# Minibinder variants against an ImmA/IrrE family metallo-endopeptidase

The target is an ImmA/IrrE family metallo-endopeptidase from Lactobacillaceae.

Target sequence: MERMNDLVTYIGYRYNTFDPFGIAEKLNIDVQFKDFDGEPKGETVNFFGRPIILLNDELKYSNQKYFVCAHELAHALEHVDMSAYYISNRSVKNQFEYQADQFAVALLTCFYREEFDTLPNTYGDLMREYGSPKQYL

Starting binder sequence: MEAREELKALADLIAGYIQTHLLGDLSLAERIANSERFLAEAEEFERAITDPEIKEIARRLVRDFRKDLERNRAEAA

In silico complex, binder last:
Amino acid sequence: MERMNDLVTYIGYRYNTFDPFGIAEKLNIDVQFKDFDGEPKGETVNFFGRPIILLNDELKYSNQKYFVCAHELAHALEHVDMSAYYISNRSVKNQFEYQADQFAVALLTCFYREEFDTLPNTYGDLMREYGSPKQYL
Amino acid sequence: MEAREELKALADLIAGYIQTHLLGDLSLAERIANSERFLAEAEEFERAITDPEIKEIARRLVRDFRKDLERNRAEAA
């Protein structure tokens, strides 16, 4: 949590927003909605050394697009700016996905503050507004 | 003080809030006590910050924690 929260706080200081779509725009990271014909809900791909975030088109009108975009943004940012790259290169991929979820929760807490001019009261606020998964961050 | 150190301290305060307040399993009374603690820490932090941009971020955080405390107290009433 501390390492992911450091990254979130740096982003807010540097780019003056916690909107995951706004951050991607400011970093010139393309975000595209694609028909994945089922799963996954999102994916970060490398295109000639540049990350691209792909979101399942089913999310286009769902609040869940915010959580999925924030999660994928964590993967994209590892390429750009983070010593967390050493952690992601370990053989434990479960820890890497967990760290992306931690980043998403931290970012969306700050984005909730940006949108509603108050802190979220419970995790349920993030579930309702951004589709954060109920399981266990 | 270096802006990097002041920003790190701000990040640590936010991390503590997430871990205890959002991800913790607190009763309403515990949430009120926790909100009081974070508000006091944020006020102390804001007064100590010298970097003007980070100080403004800290001022907003103080306002947010104060609103959070008021919300939790109103729920208890």
């Amino acid at each position: 949590m501390e390492r992911m929260n450091d990254l979130v706080t740096y982003i807010g200081y540097r780019y003056n927003t916690f909107d995951p779509f706004g951050i991607a725009e400011k970093l010139n990271i393309d975000v595209q909605f694609k028909d994945f014909d089922g799963e996954p809900k999102g994916e970060t791909v490398n295109f000639f050394g540049r990350p691209i975030i792909l979101l399942n088109d089913e999310l286009k009108y769902s609040n869940q697009k915010y959580f999925v975009c924030a999660h994928e943004l964590a993967h994209a940012l590892e390429h750009v700016d983070m010593s967390a790259y050493y952690i992601s290169n370990r053989s434990v991929k479960n820890q890497f996905e967990y760290q992306a979820d931690q980043f998403a929760v931290a970012l969306l807490t700050c984005f909730y503050r940006e949108e509603f001019d108050t802190l979220p009261n419970t995790y349920g606020d993030l579930m309702r507004e951004y589709g954060s998964p109920k399981q266990y961050l | 003080m270096e802006a990097r150190e002041e920003l790190k301290a701000l990040a640590d305060l936010i991390a503590g809030y997430i871990q205890t307040h959002l991800l913790g399993d607190l009763s309403l009374a515990e949430r009120i006590a926790n909100s009081e603690r974070f508000l006091a820490e944020a006020e102390e932090f804001e007064r100590a910050i010298t970097d003007p941009e980070i100080k403004e971020i800290a001022r907003r955080l103080v306002r947010d924690f104060r609103k959070d405390l008021e919300r939790n107290r109103a729920e208890a009433a």

All structures and binding outcomes here are predictions from modelled interfaces, not measurements.

## Design 1: p.Lys67His

With the starting binder as parent, p.Lys67His leaves predicted binding essentially unchanged and is not kept. In binder helix 3, Lys67 forms a salt bridge with target Asp117 and hydrogen-bonds to its backbone. Histidine bonds to target Thr118 instead, so the salt bridge appears replaceable.

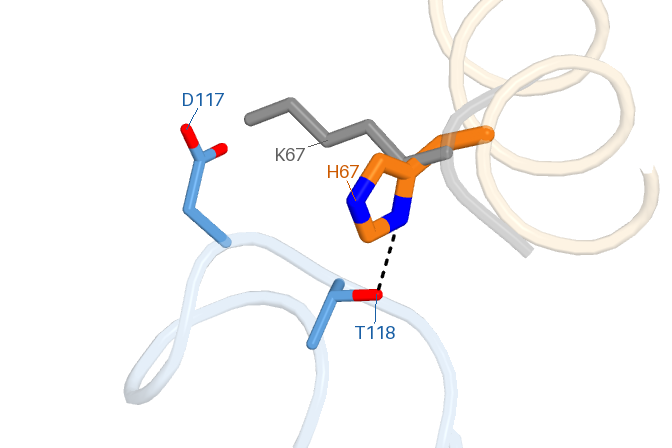
p.Lys67His beside target Asp117 and Thr118, with the old side chain gray, the new one orange and target residues blue. The close-ups each come from a single predicted structure, whose polar contacts are dashed; the discussion ignores those that don't recur across predictions.

## Design 2: p.Ala15Thr

The modelled interface holds steady with p.Ala15Thr, and the parent stays. Binder Ala15, in helix 1, rests against target Asn5. Threonine keeps that contact and adds a hydrogen bond, but the backbone of binder Ala11 loses its own bond to the same asparagine. The two changes may cancel.

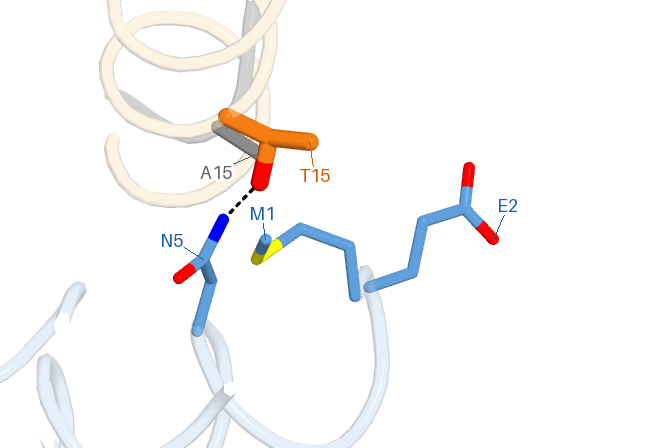
p.Ala15Thr with target Met1, Glu2 and Asn5.

## Design 3: p.Asp64Leu

Predicted binding is weaker with p.Asp64Leu. Binder Asp64, in helix 3, lies against target Arg113 and Leu119, forming a salt bridge with the arginine while sitting near the like-charged target Asp117. The leucine variant cannot be placed reliably, so the cause is uncertain. A bulkier, nonpolar side chain may fit poorly among these charges.

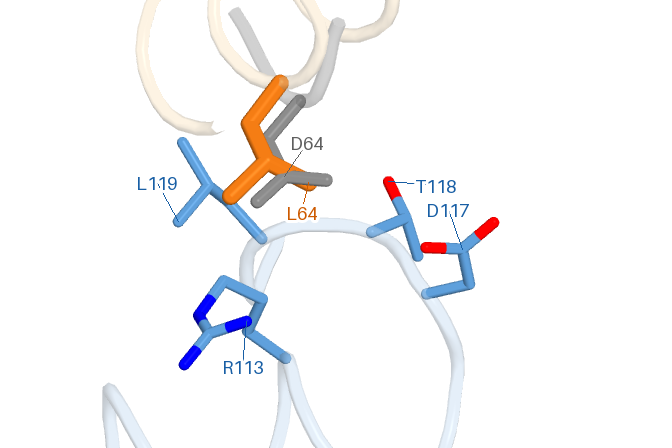
p.Asp64Leu with target Arg113, Asp117 and Leu119.

## Design 4: p.Asp64Lys

The mutation p.Asp64Lys is predicted to destabilize the complex greatly. It puts a long, positive side chain where aspartate pairs with target Arg113. Crowding and repulsion from that arginine are both plausible, but the model gives no dependable arrangement in which to check them.

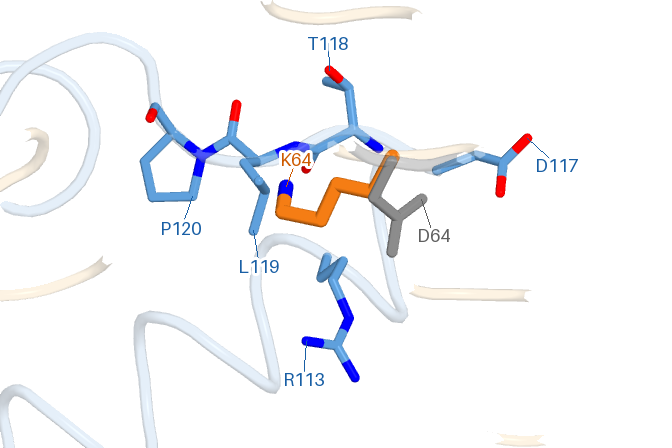
p.Asp64Lys laid onto the parent's pose, with target Arg113, Asp117 and Leu119.

## Design 5: p.Phe65Met

With p.Phe65Met, the modelled interface deteriorates sharply. Binder Phe65, in helix 3, makes a hydrophobic contact with target Leu119. Methionine is also nonpolar, but its flexible chain may be a poor substitute for a broad, rigid ring. Its own contacts are unknown because the variant's placement is uncertain.

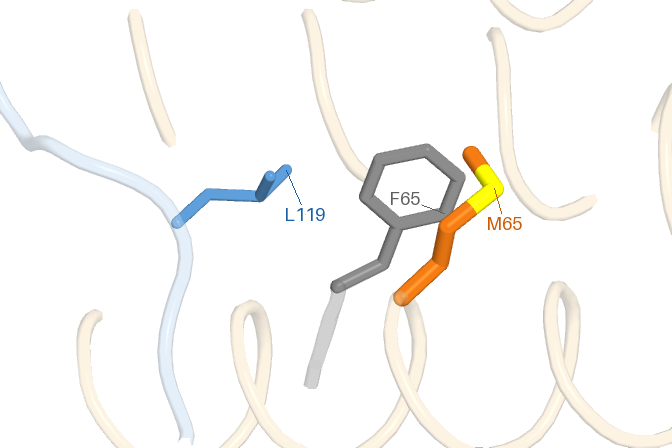
p.Phe65Met next to target Leu119.

## Design 6: p.Ile18Phe

Predicted binding is far weaker after p.Ile18Phe. In the parent, Ile18 of helix 1 nestles against Ala106 and Thr109 on a target helix. No trustworthy binding geometry emerges for the variant, though a reasonable inference is that an aromatic ring is the wrong shape for this spot.

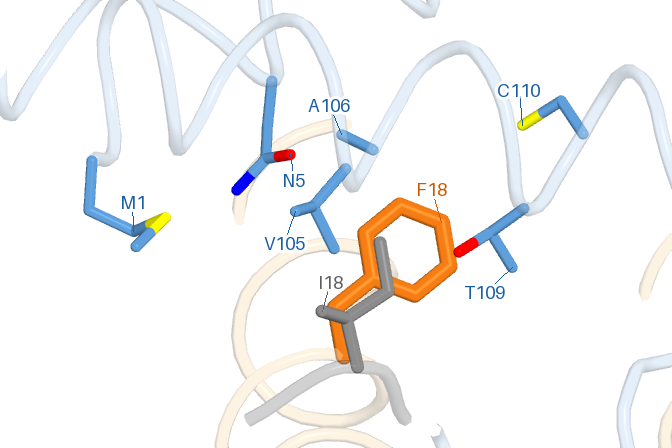
p.Ile18Phe among target Val105, Ala106, Thr109 and Cys110.

## Design 7: p.Glu53Lys

The modelled interface improves greatly with p.Glu53Lys, and this design becomes the parent. Binder Glu53, in helix 3, only grazes target Tyr13. Lysine lies along the tyrosine and hydrogen-bonds to its backbone, a pairing that probably suits a long hydrocarbon stem ending in a donor.

Helix 1 also gains contacts: binder Leu7, Leu10 and Ala11 meet target Tyr10, Thr9 and Asp6, respectively.

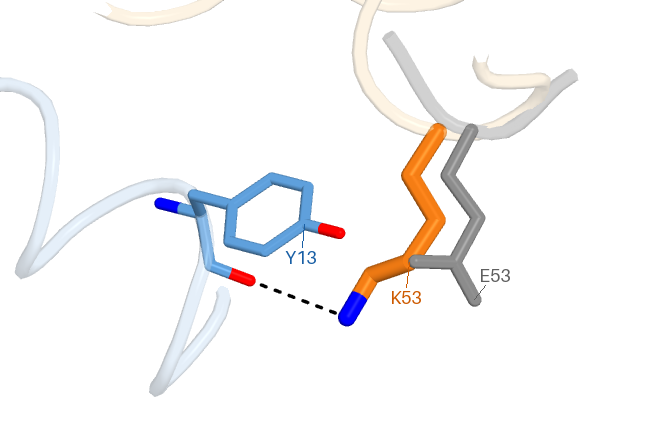
p.Glu53Lys beside target Tyr13.

## Design 8: p.Leu7Asp

Against the new parent, p.Leu7Asp makes predicted binding much weaker. Binder Leu7, in helix 1, covers target Thr9, Tyr10 and Tyr13. The variant has no reliable docked position, but a short, charged aspartate would probably cover this largely aromatic patch poorly and be costly to bury.

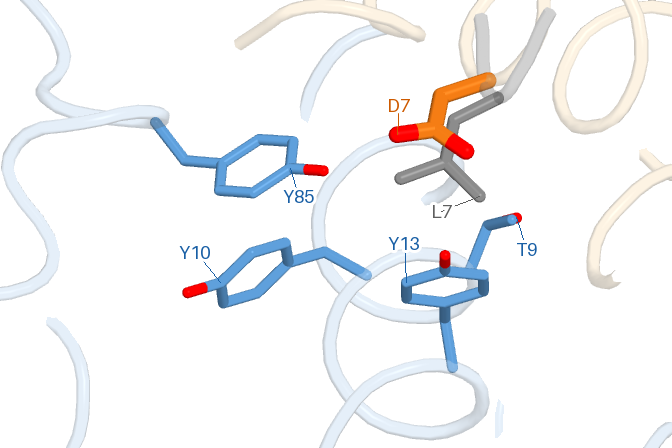
p.Leu7Asp with target Thr9, Tyr10 and Tyr13.

## Design 9: p.Ile18Met

The mutation p.Ile18Met is predicted to destabilize the complex. Methionine still touches target Ala106, but exchanges isoleucine's contact with target Thr109 for one with target Val105. Hydrophobicity alone seems insufficient here, and the compact, branched shape of isoleucine probably matters.

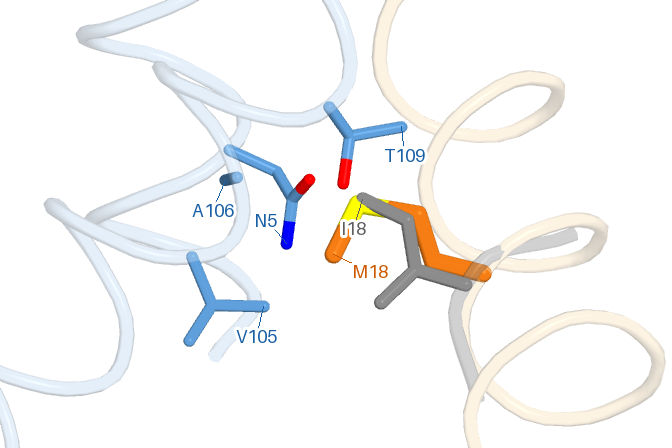
p.Ile18Met with target Val105, Ala106 and Thr109.

## Design 10: p.Leu23Met

The modelled interface deteriorates with p.Leu23Met. Binder Leu23, in helix 1, sits against target Tyr123, Tyr136 and Leu137. Methionine retains the contacts with target Tyr123 and Leu137 but loses Tyr136, suggesting that leucine's forked end spans this hydrophobic cluster better.

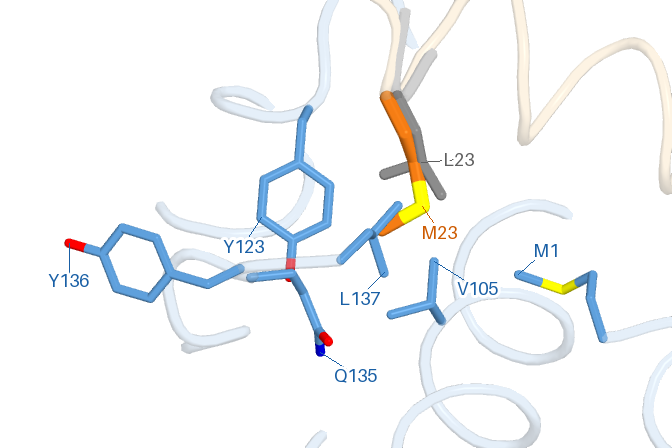
p.Leu23Met among target Tyr123, Tyr136 and Leu137.

## Design 11: p.Asp68Gln

Predicted binding is stronger with p.Asp68Gln, which is carried forward alongside p.Glu53Lys. Binder Asp68, in helix 3, makes only marginal contact with target Leu119. Glutamine hydrogen-bonds to the backbone of target Pro120 and leans on target Asn121, probably helped by its longer reach and amide donor.

Other contacts shift too. Binder Ile14 meets target Cys110 and binder His21 bonds to target Asn121, while binder Arg31 and Arg71 give up hydrogen bonds.

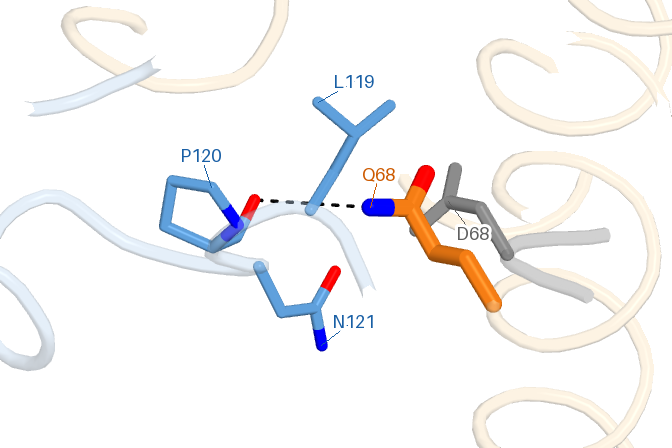
p.Asp68Gln with target Leu119, Pro120 and Asn121.

## Design 12: p.Lys53Glu

The reversion p.Lys53Glu weakens predicted binding, so lysine stays. Glutamate loses the hydrogen bond to the backbone of target Tyr13 and hardly reaches that residue. New contacts between binder helix 1 and target Met1 and Asn5 do not make up the difference, which supports the value of lysine in this parent too.

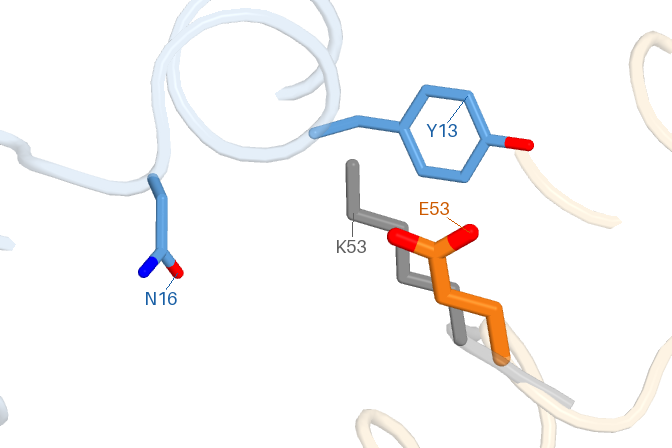
p.Lys53Glu near target Tyr13 and Asn16.

## Design 13: p.Leu22Trp

The mutation p.Leu22Trp is predicted to destabilize the complex severely. Binder Leu22, in helix 1, fits against target Thr109, Pro120, Asn121 and Thr122. Tryptophan reaches target Leu126 but leaves Asn121. Binder His21 also loses contacts with that asparagine, and binder Ile14 parts from target Cys110. The large ring may wedge the neighbouring surfaces apart.

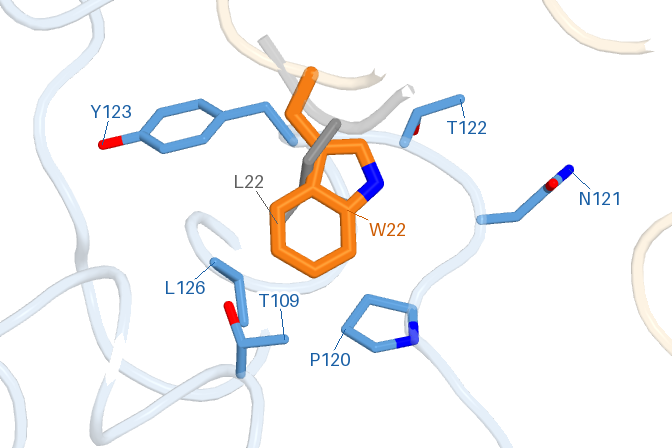
p.Leu22Trp with target Thr109, Pro120, Asn121, Thr122 and Leu126.

## Design 14: p.Asn72Lys

With p.Asn72Lys, predicted binding is weaker. Both side chains hydrogen-bond from binder helix 3 to target Asn121. Binder His21 no longer rests on that residue, while binder Ala11 and Gln68 gain contacts elsewhere. These mixed changes do not clearly explain the result.

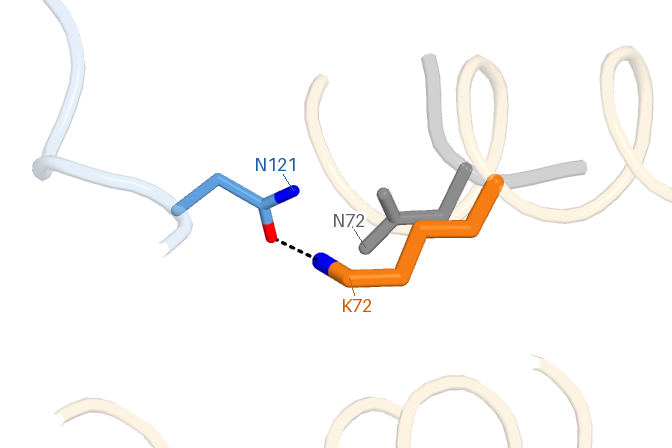
p.Asn72Lys beside target Asn121.

## Design 15: p.Ile18Gln

The modelled interface deteriorates when p.Ile18Gln is introduced. Glutamine preserves the contacts with target Ala106 and Thr109, and adds hydrogen bonds to target Asn5, Thr109 and the Val105 backbone. Those bonds may not repay the cost of removing an amide from water and losing isoleucine's close fit.

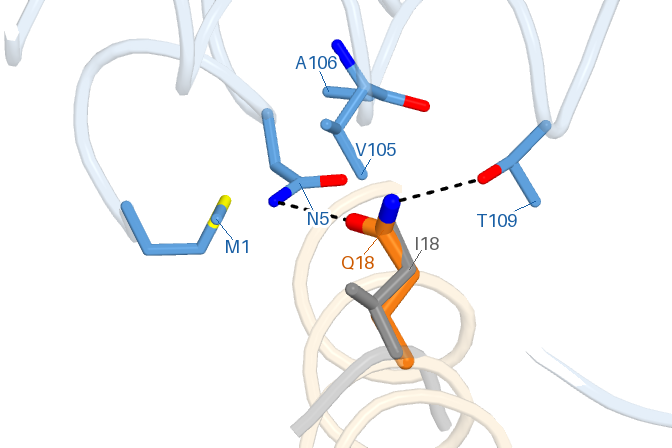
p.Ile18Gln with target Asn5, Val105, Ala106 and Thr109.

## Design 16: p.Arg31Ala

Predicted binding falls steeply with p.Arg31Ala. Binder Arg31 reaches from helix 2 to hydrogen-bond with the backbone of target Asn121, whereas alanine makes no lasting contact. Binder Lys8, Ile14 and Gln19 also lose packing against the target, so the arginine may help seat helix 1 as well.

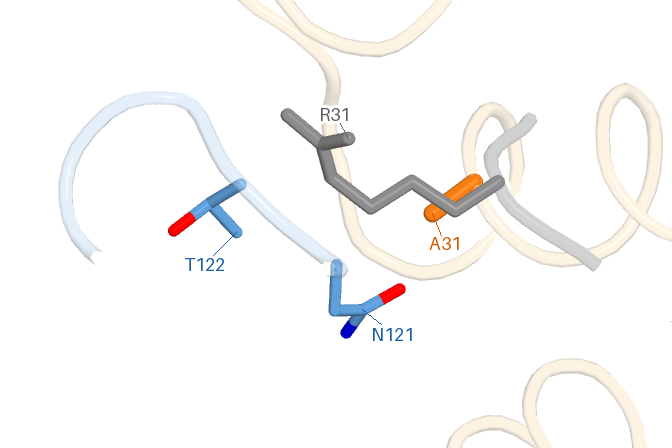
p.Arg31Ala near target Asn121 and Thr122.

## Design 17: p.Asp64Gly

The mutation p.Asp64Gly is predicted to stabilize the complex and joins the parent. Glycine gives up aspartate's packing and its salt bridge with target Arg113, but removes a negative charge near target Asp117 and hydrogen-bonds through its backbone to target Thr118.

Leucine and lysine also remove that charge yet fare poorly in the starting binder, so small size is the likelier advantage, perhaps letting the target loop approach the helix.

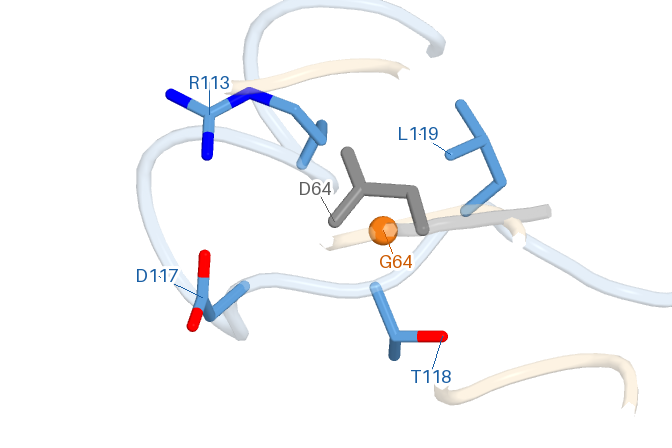
p.Asp64Gly with target Arg113, Asp117, Thr118 and Leu119.

## Design 18: p.Asp51Glu

Predicted binding is about the same with p.Asp51Glu, and the parent is retained. From a binder loop, Asp51 touches and hydrogen-bonds to target Tyr13. Glutamate keeps the contact without the bond, while the backbone of binder Leu7 gains a bond to target Thr9. The lost bond appears either minor or compensated.

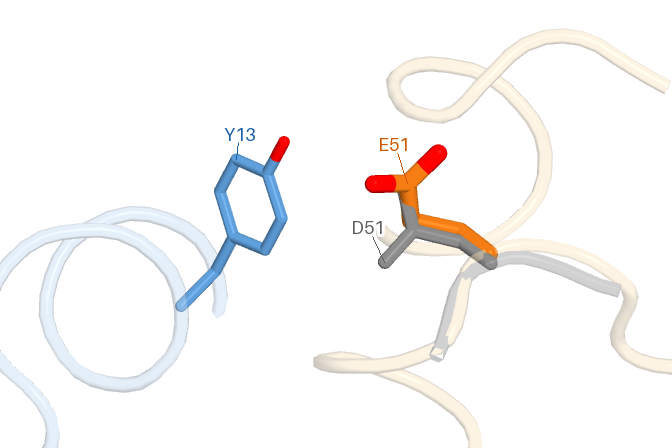
p.Asp51Glu next to target Tyr13.

## Design 19: p.Lys67Gly

The mutation p.Lys67Gly has little net effect on the modelled interface and is not adopted. The salt bridge from binder Lys67 to target Asp117 disappears, and glycine merely brushes target Thr118. A new bond between the backbones of binder Gly64 and target Leu119 may offset this. As with histidine, the lysine seems dispensable.

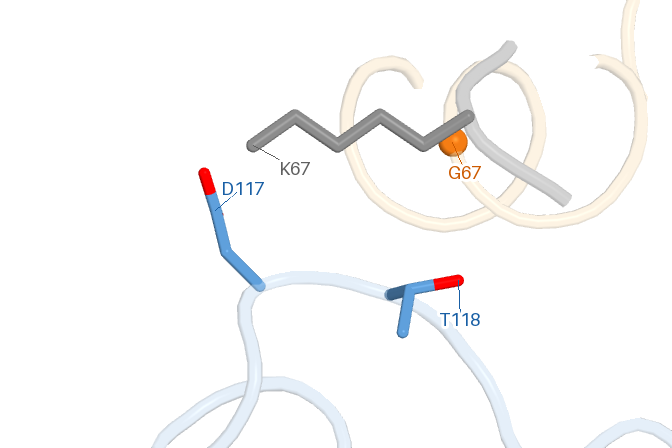
p.Lys67Gly with target Asp117 and Thr118.

## Final design and target preferences

The best design overall is design 17, p.Glu53Lys+p.Asp64Gly+p.Asp68Gln, whose predicted binding is far stronger than that of the starting binder.

Final binder sequence: MEAREELKALADLIAGYIQTHLLGDLSLAERIANSERFLAEAEEFERAITDPKIKEIARRLVRGFRKQLERNRAEAA

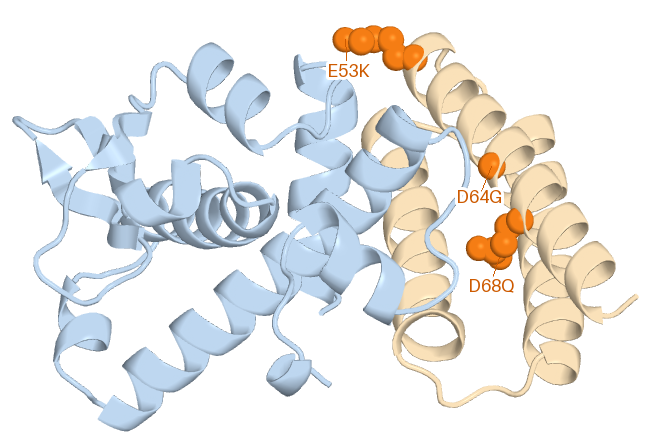
The whole final complex, with the target pale blue, the binder pale orange and the side chains that differ from the start as orange spheres.

The predictions favor a binder with closely fitted hydrophobic side chains. Helix 1 supplies branched aliphatic ones: Leu7 against target Thr9, Tyr10 and Tyr13, Ile18 against target Ala106 and Thr109, Leu22 against target Pro120 and Thr122, and Leu23 against target Tyr123 and Tyr136. Helix 3 supplies the aromatic Phe65 against target Leu119.

Around these, the models favor hydrogen-bond donors long enough to reach the target's backbone: binder Lys53 near target Tyr13, and binder Arg31 and Gln68 along the target loop from Leu119 to Asn121. Glycine is preferred at binder position 64 and asparagine over lysine at 72, while positions 15, 51 and 67 tolerate the mutations tried.

The predictions disfavor large rings at binder positions 18 and 22, leucine or lysine at 64, acidic residues at 7 and 53, and shortening Arg31 to alanine. They also argue against methionine at binder positions 18, 23 and 65, and against trading the nonpolar fit of Ile18 for extra hydrogen bonds.